# Mutating a Minibinder Against a DUF86 Domain-Containing Protein

The target is a DUF86 domain-containing protein from Cytophagales.

Target sequence: MDNQEIINQHLVRIVDLLGEVLAQVKGMDYQTFESNEQVKDTVYENLQEIGQAADELTRHNTFPEDLEVIANLKNFNGATYNQVTETNHQMVFGVIQNDFEEIIDIITEHELYQNRLS

Starting binder: MEKTESEKKKEKLIRMYEMMKRNAQFGLMKAEFEVERGEMSPEDFEATVAELEAELEAFFEKILAQ

A model of the two together, with the target as the first chain:
């Protein structure tokens, strides 16, 4: 499997996971999100999987500058449900609501995503 | 007035930079938890913060070079 194929597979996975997270919280305000343990469990699990996929990408090769936000998603490995403070849930929810749609657009508009070995 | 392709690219990179700053907070959450658990020293925490900041500064410098 060549490097572009590996990159494409992880990009597809990341887009799918970002989309799942958006769907899971669609229409919610923060209070609804914070009170729903099942949604939080699934969202945080998906964030961890996004972080793992991004981390795997960074271990193989250097990225173009326009994909550095994708490598930066490895920080989602730090999004742990049982962590620290209530304010962390607010920050996580804010990132989902404010950034995920544009992150998906950045990835899906990129030639490495669009050139998936079809 | 129509923006150039260079201006459009730079604006996109700035938005990416802002998203990367927000995402770095997840790495800080992990480091803060590890310090609280005694798994990371205060010195290692400071190094982690410095590394996250250095990565953001490096990306910002690329924007300025555009």
């Amino acid at each position: 499997m060549d490097n572009q194929e590996i990159i494409n597979q992880h990009l597809v996975r990341i887009v799918d996971l970002l989309g799942e997270v958006l769907a899971q919280v669609k229409g919610m305000d923060y209070q609804t999100f914070e009170s729903n343990e099942q949604v939080k469990d699934t969202v945080y699990e998906n964030l961890q999987e996004i972080g793992q996929a991004a981390d795997e990408l960074t271990r193989h090769n250097t990225f173009p500058e326009d994909l550095e936000v994708i490598a930066n998603l490895k920080n989602f490995n730090g999004a742990t449900y049982n962590q620290v403070t209530e304010t962390n849930h607010q920050m996580v929810f804010g990132v989902i609501q404010n950034d995920f749609e544009e992150i998906i657009d950045i990835i899906t508009e990129h030639e490495l995503y669009q050139n998936r070995l079809s | 007035m129509e923006k150039t392709e260079s201006e459009k690219k730079k604006e996109k990179l700035i938005r990416m930079y802002e998203m990367m700053k927000r995402n770095a907070q997840f790495g800080l959450m992990k480091a803060e938890f590890e310090v609280e658990r005694g798994e990371m020293s205060p010195e290692d925490f400071e190094a982690t913060v410095a590394e996250l900041e250095a990565e953001l500064e490096a990306f910002f410098e690329k924007i300025l070079a555009q």

All structures and binding effects described here are computed, not measured.

## Round 1: Gly27→Asn + Gln66→Tyr

In the starting binder, our first baseline, Gly27 on helix 1 only grazes target Asn75, and Gln66 at the tail makes no lasting contact. With both mutations in place, the binder is predicted to fall far short of the baseline. No reliable complex emerges. A side chain at position 27 may crowd the target, but the pair cannot be separated.

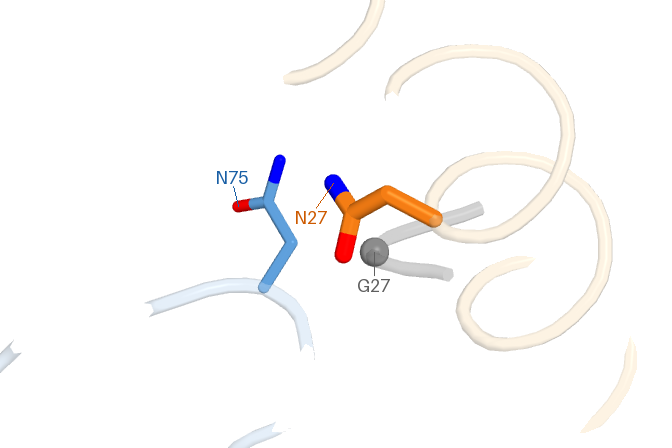
Gly27→Asn beside target Asn75, with the old side chain in gray, the new one in orange and target residues in blue. Each close-up shows one of several predicted models, with close polar atoms joined by dashes; the description keeps to bonds found in a majority of the models.

## Round 2: Lys12→Leu + Met19→Asn

Binder Lys12 rests against target Ile106, while Met19 lies among target Val69, Asp99, Glu102 and Ile103. The mutant is predicted to hold the target far less firmly, and its placement is uncertain. A short, polar asparagine may poorly cover the nonpolar valine and isoleucine, though Leu12 could also contribute.

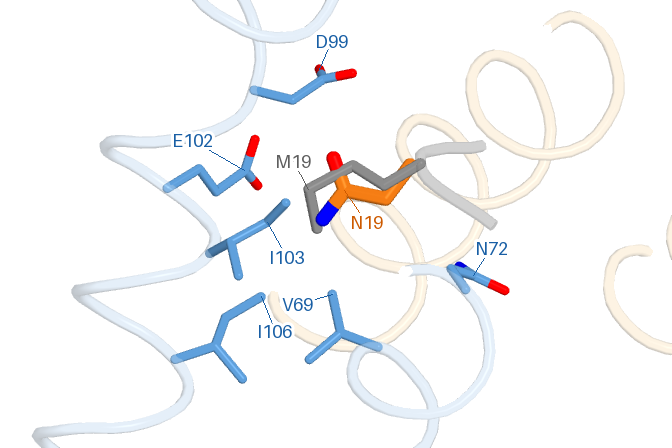
Met19→Asn near target Val69, Asp99, Glu102 and Ile103.

## Round 3: Phe59→Ile

Phe59, on the binder's second helix, leans on target Glu68. With isoleucine here, the binder is expected to bind more tightly, and this becomes the baseline.

Ile59 has no steady target contact, so the benefit seems indirect: a smaller side chain may let the helices settle differently. The binder's Met20 backbone gains a hydrogen bond to target Asn72, its Glu51 forms a salt bridge with target Lys74, and its Phe26 shifts from target Asn75 to Gly78.

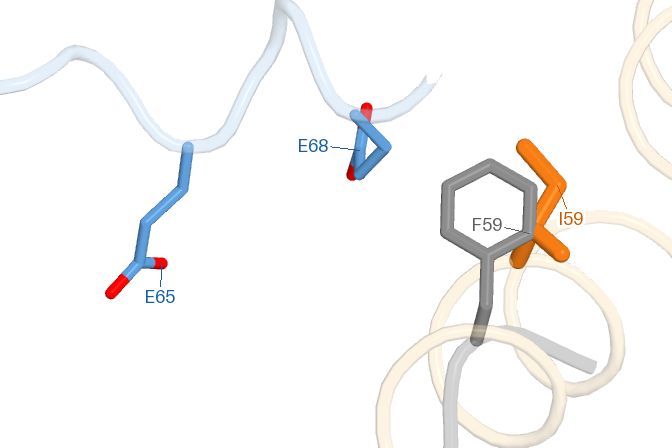
Phe59→Ile near target Glu65 and Glu68.

## Round 4: Asn23→Ile

Binder Asn23 hydrogen-bonds to target Asn72 and touches target Phe76. With isoleucine in place, the binder is predicted to underperform the baseline, so Asn23 stays.

Ile23 touches target Asn72, Leu73 and Phe76, but its hydrocarbon side chain cannot hydrogen-bond. Binder Phe26 also slips back from target Gly78 to Asn75, and binder Arg22 leaves target Val95. The added nonpolar contact apparently does not repay the lost bond.

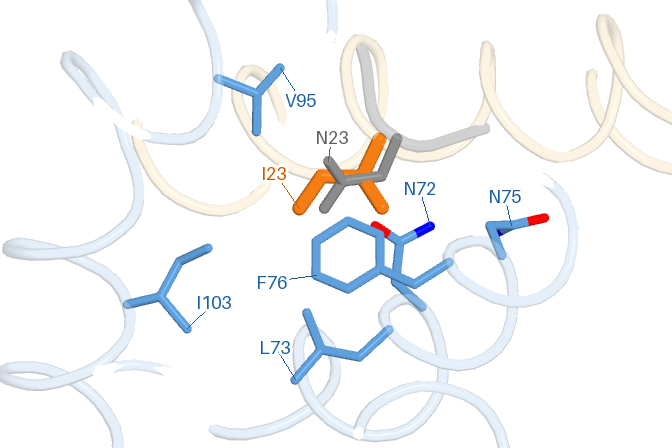
Asn23→Ile among target Asn72, Leu73 and Phe76.

## Round 5: Gly27→Ser + Lys30→Asn

Binder Gly27 skims target Asn75, and Lys30, a helical turn later, meets target Gly78. This variant is predicted to hold the target much less firmly, with no dependable binding arrangement. Even serine may be too large at 27, or asparagine may lack lysine's reach at 30.

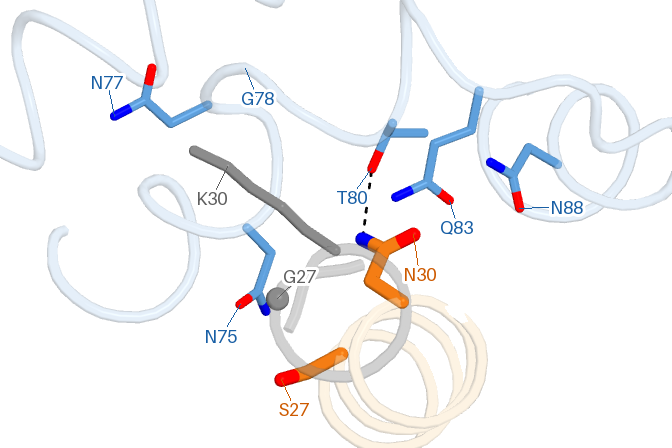
Gly27→Ser + Lys30→Asn near target Asn75, Asn77 and Gly78.

## Round 6: Phe26→Trp

Binder Phe26 nestles among target Phe76, Gly78, Ala79, Met91, Val92 and Val95. With tryptophan, the binder is expected to bind far less tightly, and it cannot be placed with confidence. This largely hydrophobic pocket probably fits a phenyl ring closely and has little room for a double ring.

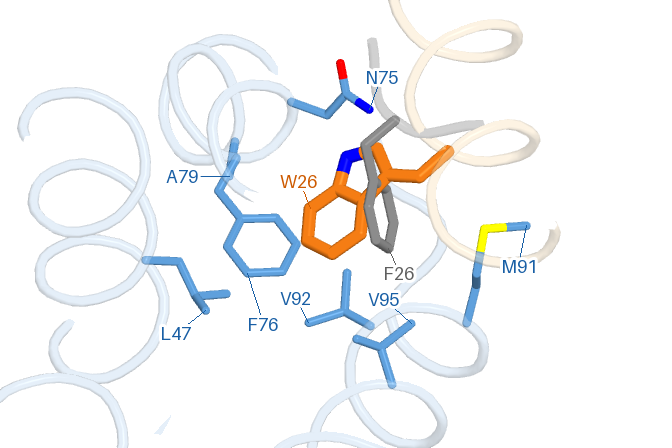
Phe26→Trp among target Phe76, Ala79, Met91, Val92 and Val95.

## Round 7: Arg22→Trp

Binder Arg22 lies against target Val95 and forms a salt bridge with target Asp99. With tryptophan in place, the binder is predicted to trail the baseline badly. No trustworthy complex results, plausibly because a rigid, neutral ring replaces a flexible side chain that complements the aspartate's charge.

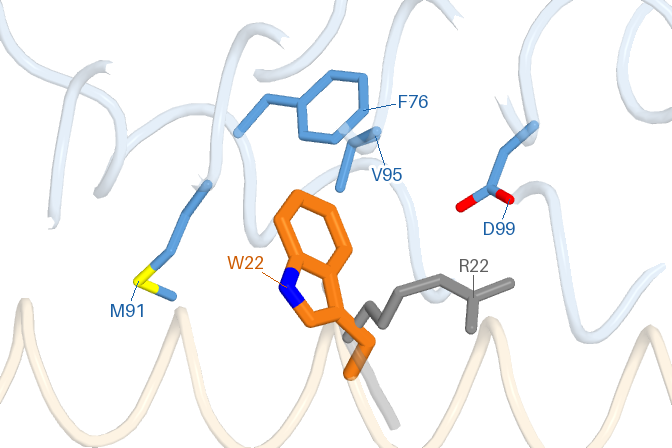
Arg22→Trp, laid onto the baseline's pose, near target Val95 and Asp99.

## Round 8: Met19→Ile + Lys62→Ala

Binder Met19 now touches target Asp99, Glu102 and Ile103, while Lys62 on helix 2 forms a salt bridge with target Glu68. The double mutant is predicted to hold the target more firmly, and both mutations join the baseline.

Ile19 keeps methionine's partners, and Ala62 gives up the salt bridge but touches target Glu65. Binder Leu13 and Ile59 pick up target Asp66 and Glu68, respectively, while binder Arg22 loses target Val95. Isoleucine may supply similar hydrophobic bulk with less flexibility, and alanine may let helix 2 approach more closely. Neither can be credited alone.

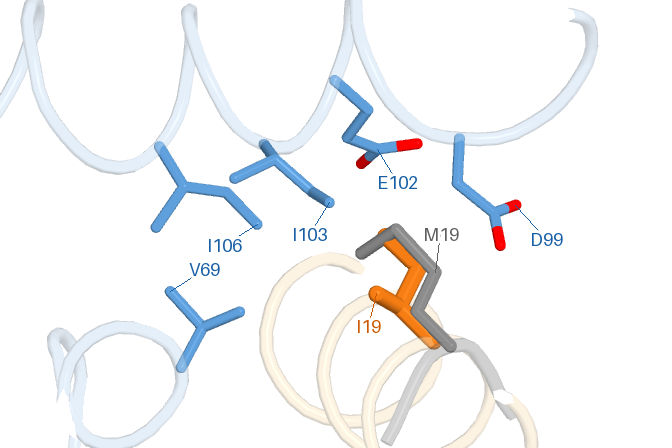
Met19→Ile beside target Asp99, Glu102 and Ile103.

## Round 9: Ile19→Phe + Ile59→Glu

Binder Ile19 contacts target Asp99, Glu102 and Ile103, and Ile59 contacts target Glu68. With these mutations, the binder is expected to bind much less tightly, and its position is unresolved. Phenylalanine may overfill the space at 19, while Glu59 would bring a negative charge close to the target's glutamate.

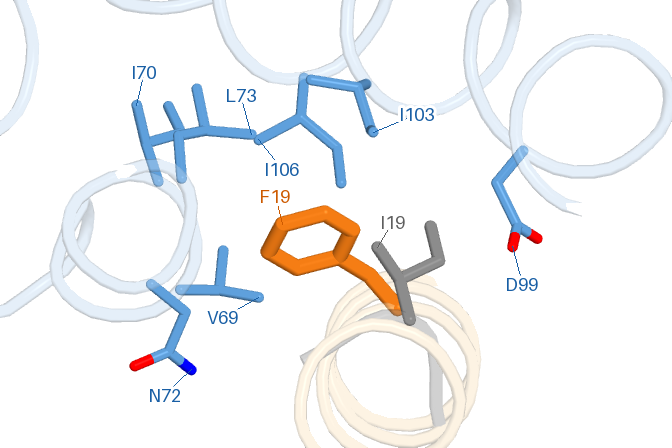
Ile19→Phe near target Val69, Asp99 and Ile103.

## Round 10: Met16→His + Gly27→Val

Binder Met16 spans target Asp66, Val69 and Ile106, and Gly27 sits just off target Asn75. With both replaced, the binder is predicted to perform far below the baseline, without a credible docked structure. A polar ring may suit the hydrophobic patch at 16 poorly, or branched valine may crowd position 27.

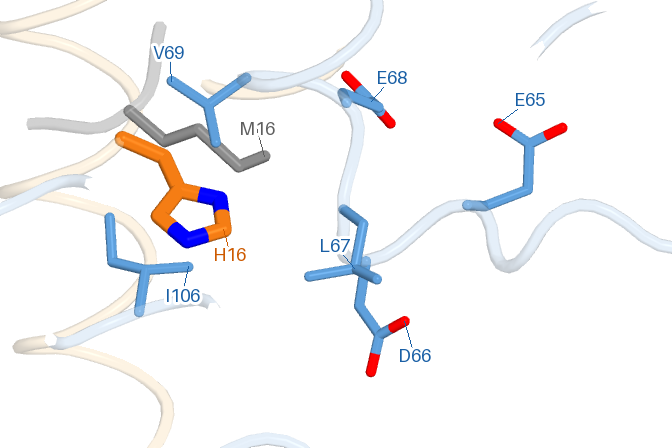
Met16→His near target Asp66, Val69 and Ile106.

## Round 11: Leu13→Tyr + Asn23→Arg

Binder Leu13 touches target Asp66, and Asn23 bonds to target Asn72 beside Phe76. The mutant is predicted to grip the target far less firmly, and no clear complex forms. Both replacements are larger, and arginine may be too long to reproduce asparagine's hydrogen bond in the middle of the interface.

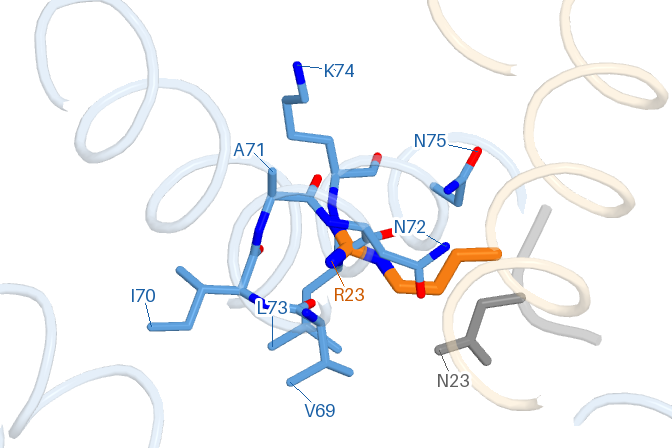
Asn23→Arg, laid onto the baseline's pose, near target Val69, Asn72 and Leu73.

## Round 12: Met16→Ile

Binder Met16 rests on target Asp66, Val69 and Ile106. With isoleucine, the binder is expected to bind about as tightly, so the baseline keeps methionine.

Ile16 retains target Asp66 and Ile106 but loses Val69. Meanwhile, binder Lys9 reaches target Glu65, and binder Lys12 forms a salt bridge with target Asp66. These changes may offset one another, and the position appears to tolerate another aliphatic side chain.

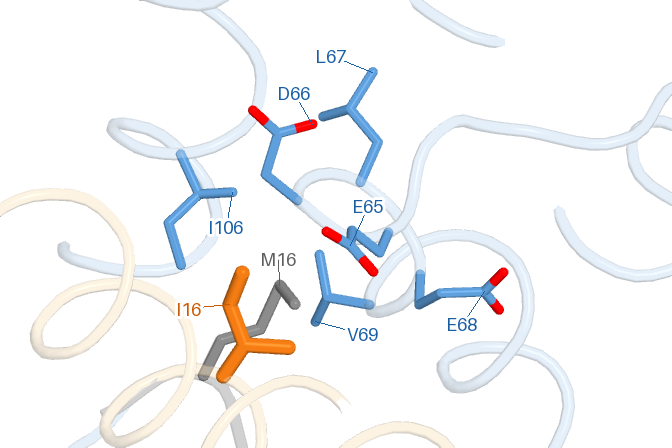
Met16→Ile near target Asp66, Val69 and Ile106.

## Round 13: Arg15→Ile

Binder Arg15 lies along target Glu102 and forms a salt bridge with it. With isoleucine in place, the binder is predicted to underperform the baseline. Ile15 still touches the glutamate but cannot pair with its charge, which suggests that the salt bridge itself matters.

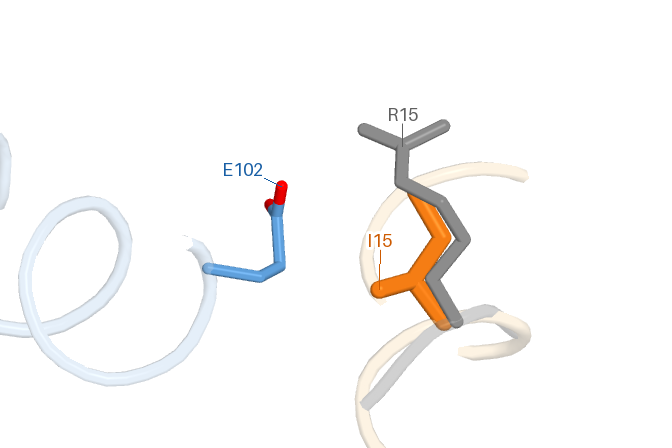
Arg15→Ile beside target Glu102.

## Round 14: Met16→Lys + Asn23→Ser

Binder Met16 covers target Asp66, Val69 and Ile106, while Asn23 meets target Asn72 and Phe76. This variant is predicted to hold the target much less firmly and has no well-defined placement. Lysine would put a charge against a partly hydrophobic patch, and serine may be too short to bond with target Asn72.

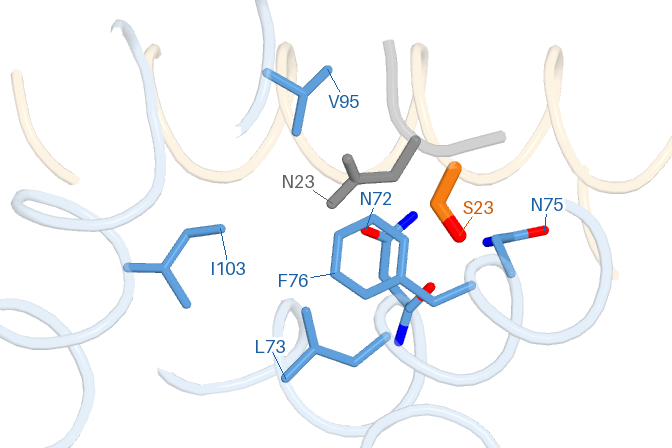
Asn23→Ser, laid onto the baseline's pose, near target Asn72 and Phe76.

## Round 15: Gly27→Ile + Glu55→Arg

Binder Gly27 brushes target Asn75, and Glu55 on helix 2 forms the baseline's salt bridge with target Lys74. With these mutations, the binder is expected to bind far less tightly, and the modelled complex is unreliable. Arg55 would turn attraction into repulsion, while Ile27 adds bulk where space may be scarce.

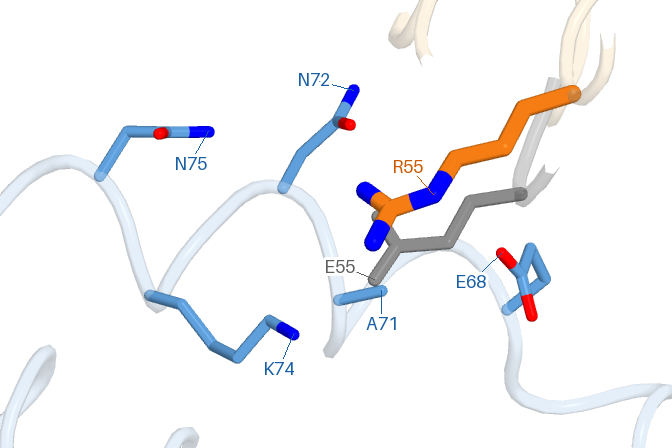
Glu55→Arg near target Glu68, Ala71 and Lys74.

## Round 16: Lys30→Leu

Binder Lys30 now extends across target Asn77, Gly78 and Tyr81. With leucine in place, the binder is predicted to lag far behind the baseline and cannot be confidently docked. Lysine's length and polar tip may suit this edge of the site, although its contacts alone do not explain so large a loss.

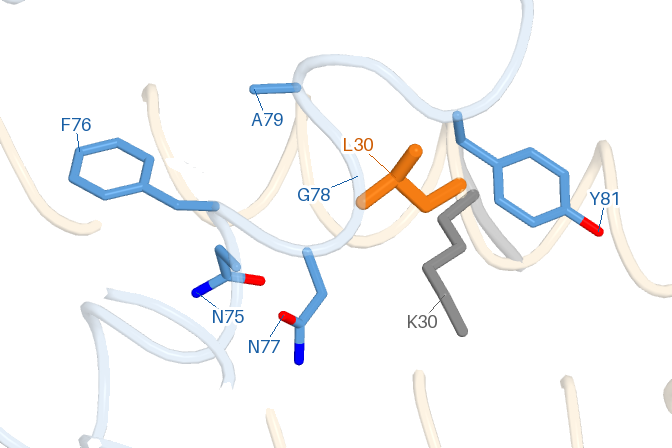
Lys30→Leu, laid onto the baseline's pose, near target Asn77, Gly78 and Tyr81.

## Round 17: Asn23→Pro

Asn23, midway along the binder's first helix, engages target Asn72 and Phe76. With proline, the binder is predicted to hold the target far less firmly, and no convincing complex appears. Proline removes the side-chain hydrogen bond and, lacking a backbone NH, probably distorts the main binding helix.

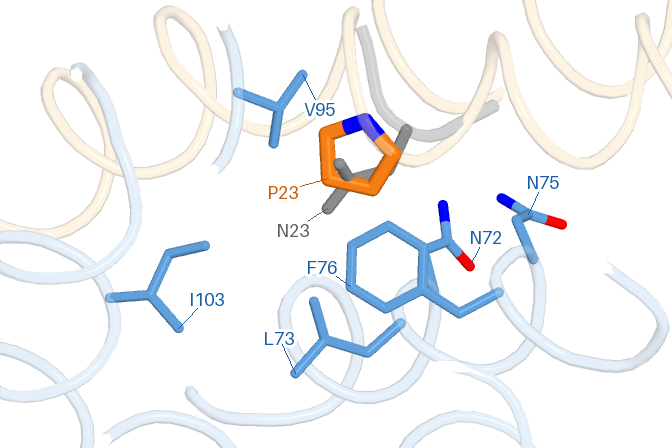
Asn23→Pro near target Asn72 and Phe76.

## Round 18: Met20→His + Asn23→Gln

Binder Met20 touches target Glu68, Val69 and Asn72, and both its backbone and Asn23 hydrogen-bond to that asparagine. The double mutant is expected to bind much less tightly, with its orientation left in doubt. Glutamine keeps the amide but may overshoot its partner, and histidine may fit less well against target Val69.

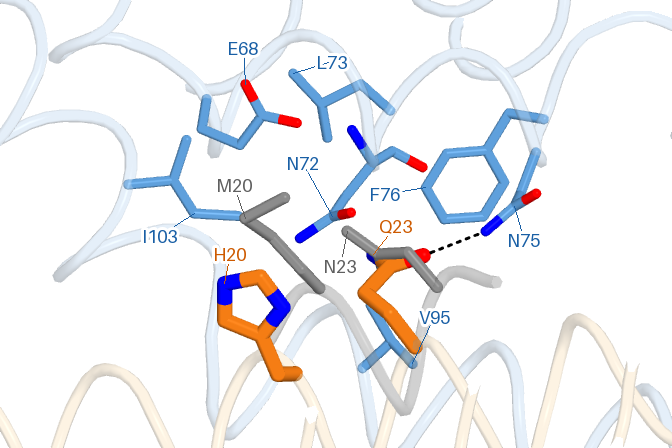
Met20→His + Asn23→Gln near target Glu68, Asn72 and Phe76.

## Round 19: Ala24→Thr

Ala24, on the binder's first helix, only lightly contacts target Asn72 and Asn75. With threonine in place, the binder is predicted to outperform the baseline, and the mutation is kept.

Thr24 adds a hydrogen bond to target Asn72, while binder Lys30 loses contact with target Asn77. The likely benefit is a small hydroxyl-bearing side chain that reaches a polar partner and leaves the neighboring hydrogen bonds intact.

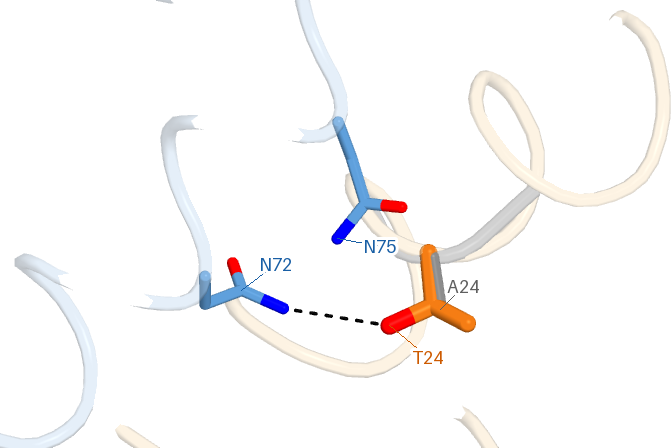
Ala24→Thr beside target Asn72 and Asn75.

## The final design

The best design overall carries Met19→Ile + Ala24→Thr + Phe59→Ile + Lys62→Ala. It is predicted to bind far better than the starting binder, through a confidently modelled interface.

Final binder: MEKTESEKKKEKLIRMYEIMKRNTQFGLMKAEFEVERGEMSPEDFEATVAELEAELEAIFEAILAQ

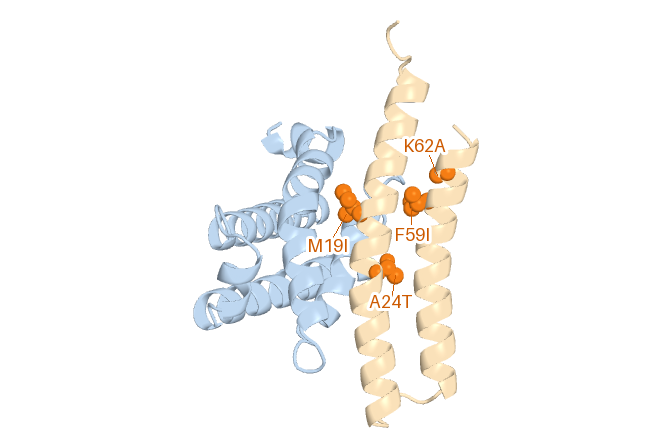
The final complex, with the target in pale blue, the binder in pale orange and the side chains that differ from the start as orange spheres.

## What this target wants from a binder

The predictions favor a continuous first helix with closely fitted hydrophobic side chains. Binder Phe26 fills the pocket formed by target Phe76, Gly78, Met91, Val92 and Val95, with binder Gln25 and Met29 alongside target Met91. Binder Met16, Ile19 and Met20 cover the patch around target Val69, Ile103 and Ile106. Methionine or isoleucine serves at both 16 and 19.

Between these patches, target Asn72 calls for short hydrogen-bonding side chains. The favored arrangement is Asn23 and Thr24 on the binder, supported by the Met20 backbone.

Around this core, the models favor complementary charges. Binder Arg15 and Arg22 pair with target Glu102 and Asp99, and replacing either alone weakens predicted binding. Binder Lys9 and Glu55 pair with target Glu65 and Lys74, though neither is tested alone. Not every salt bridge is needed: helix 2 fares well with compact, uncharged Ile59 and Ala62 near target Glu68.

The predictions argue against tryptophan at binder position 22 or 26, isoleucine at 15, isoleucine or proline at 23, and leucine at 30. Glycine is the cautious choice at 27, since every replacement accompanies a large predicted loss, though always with a second mutation. The same uncertainty applies to histidine or lysine at 16, asparagine or phenylalanine at 19, and charges at 55 or 59 that match their target neighbors.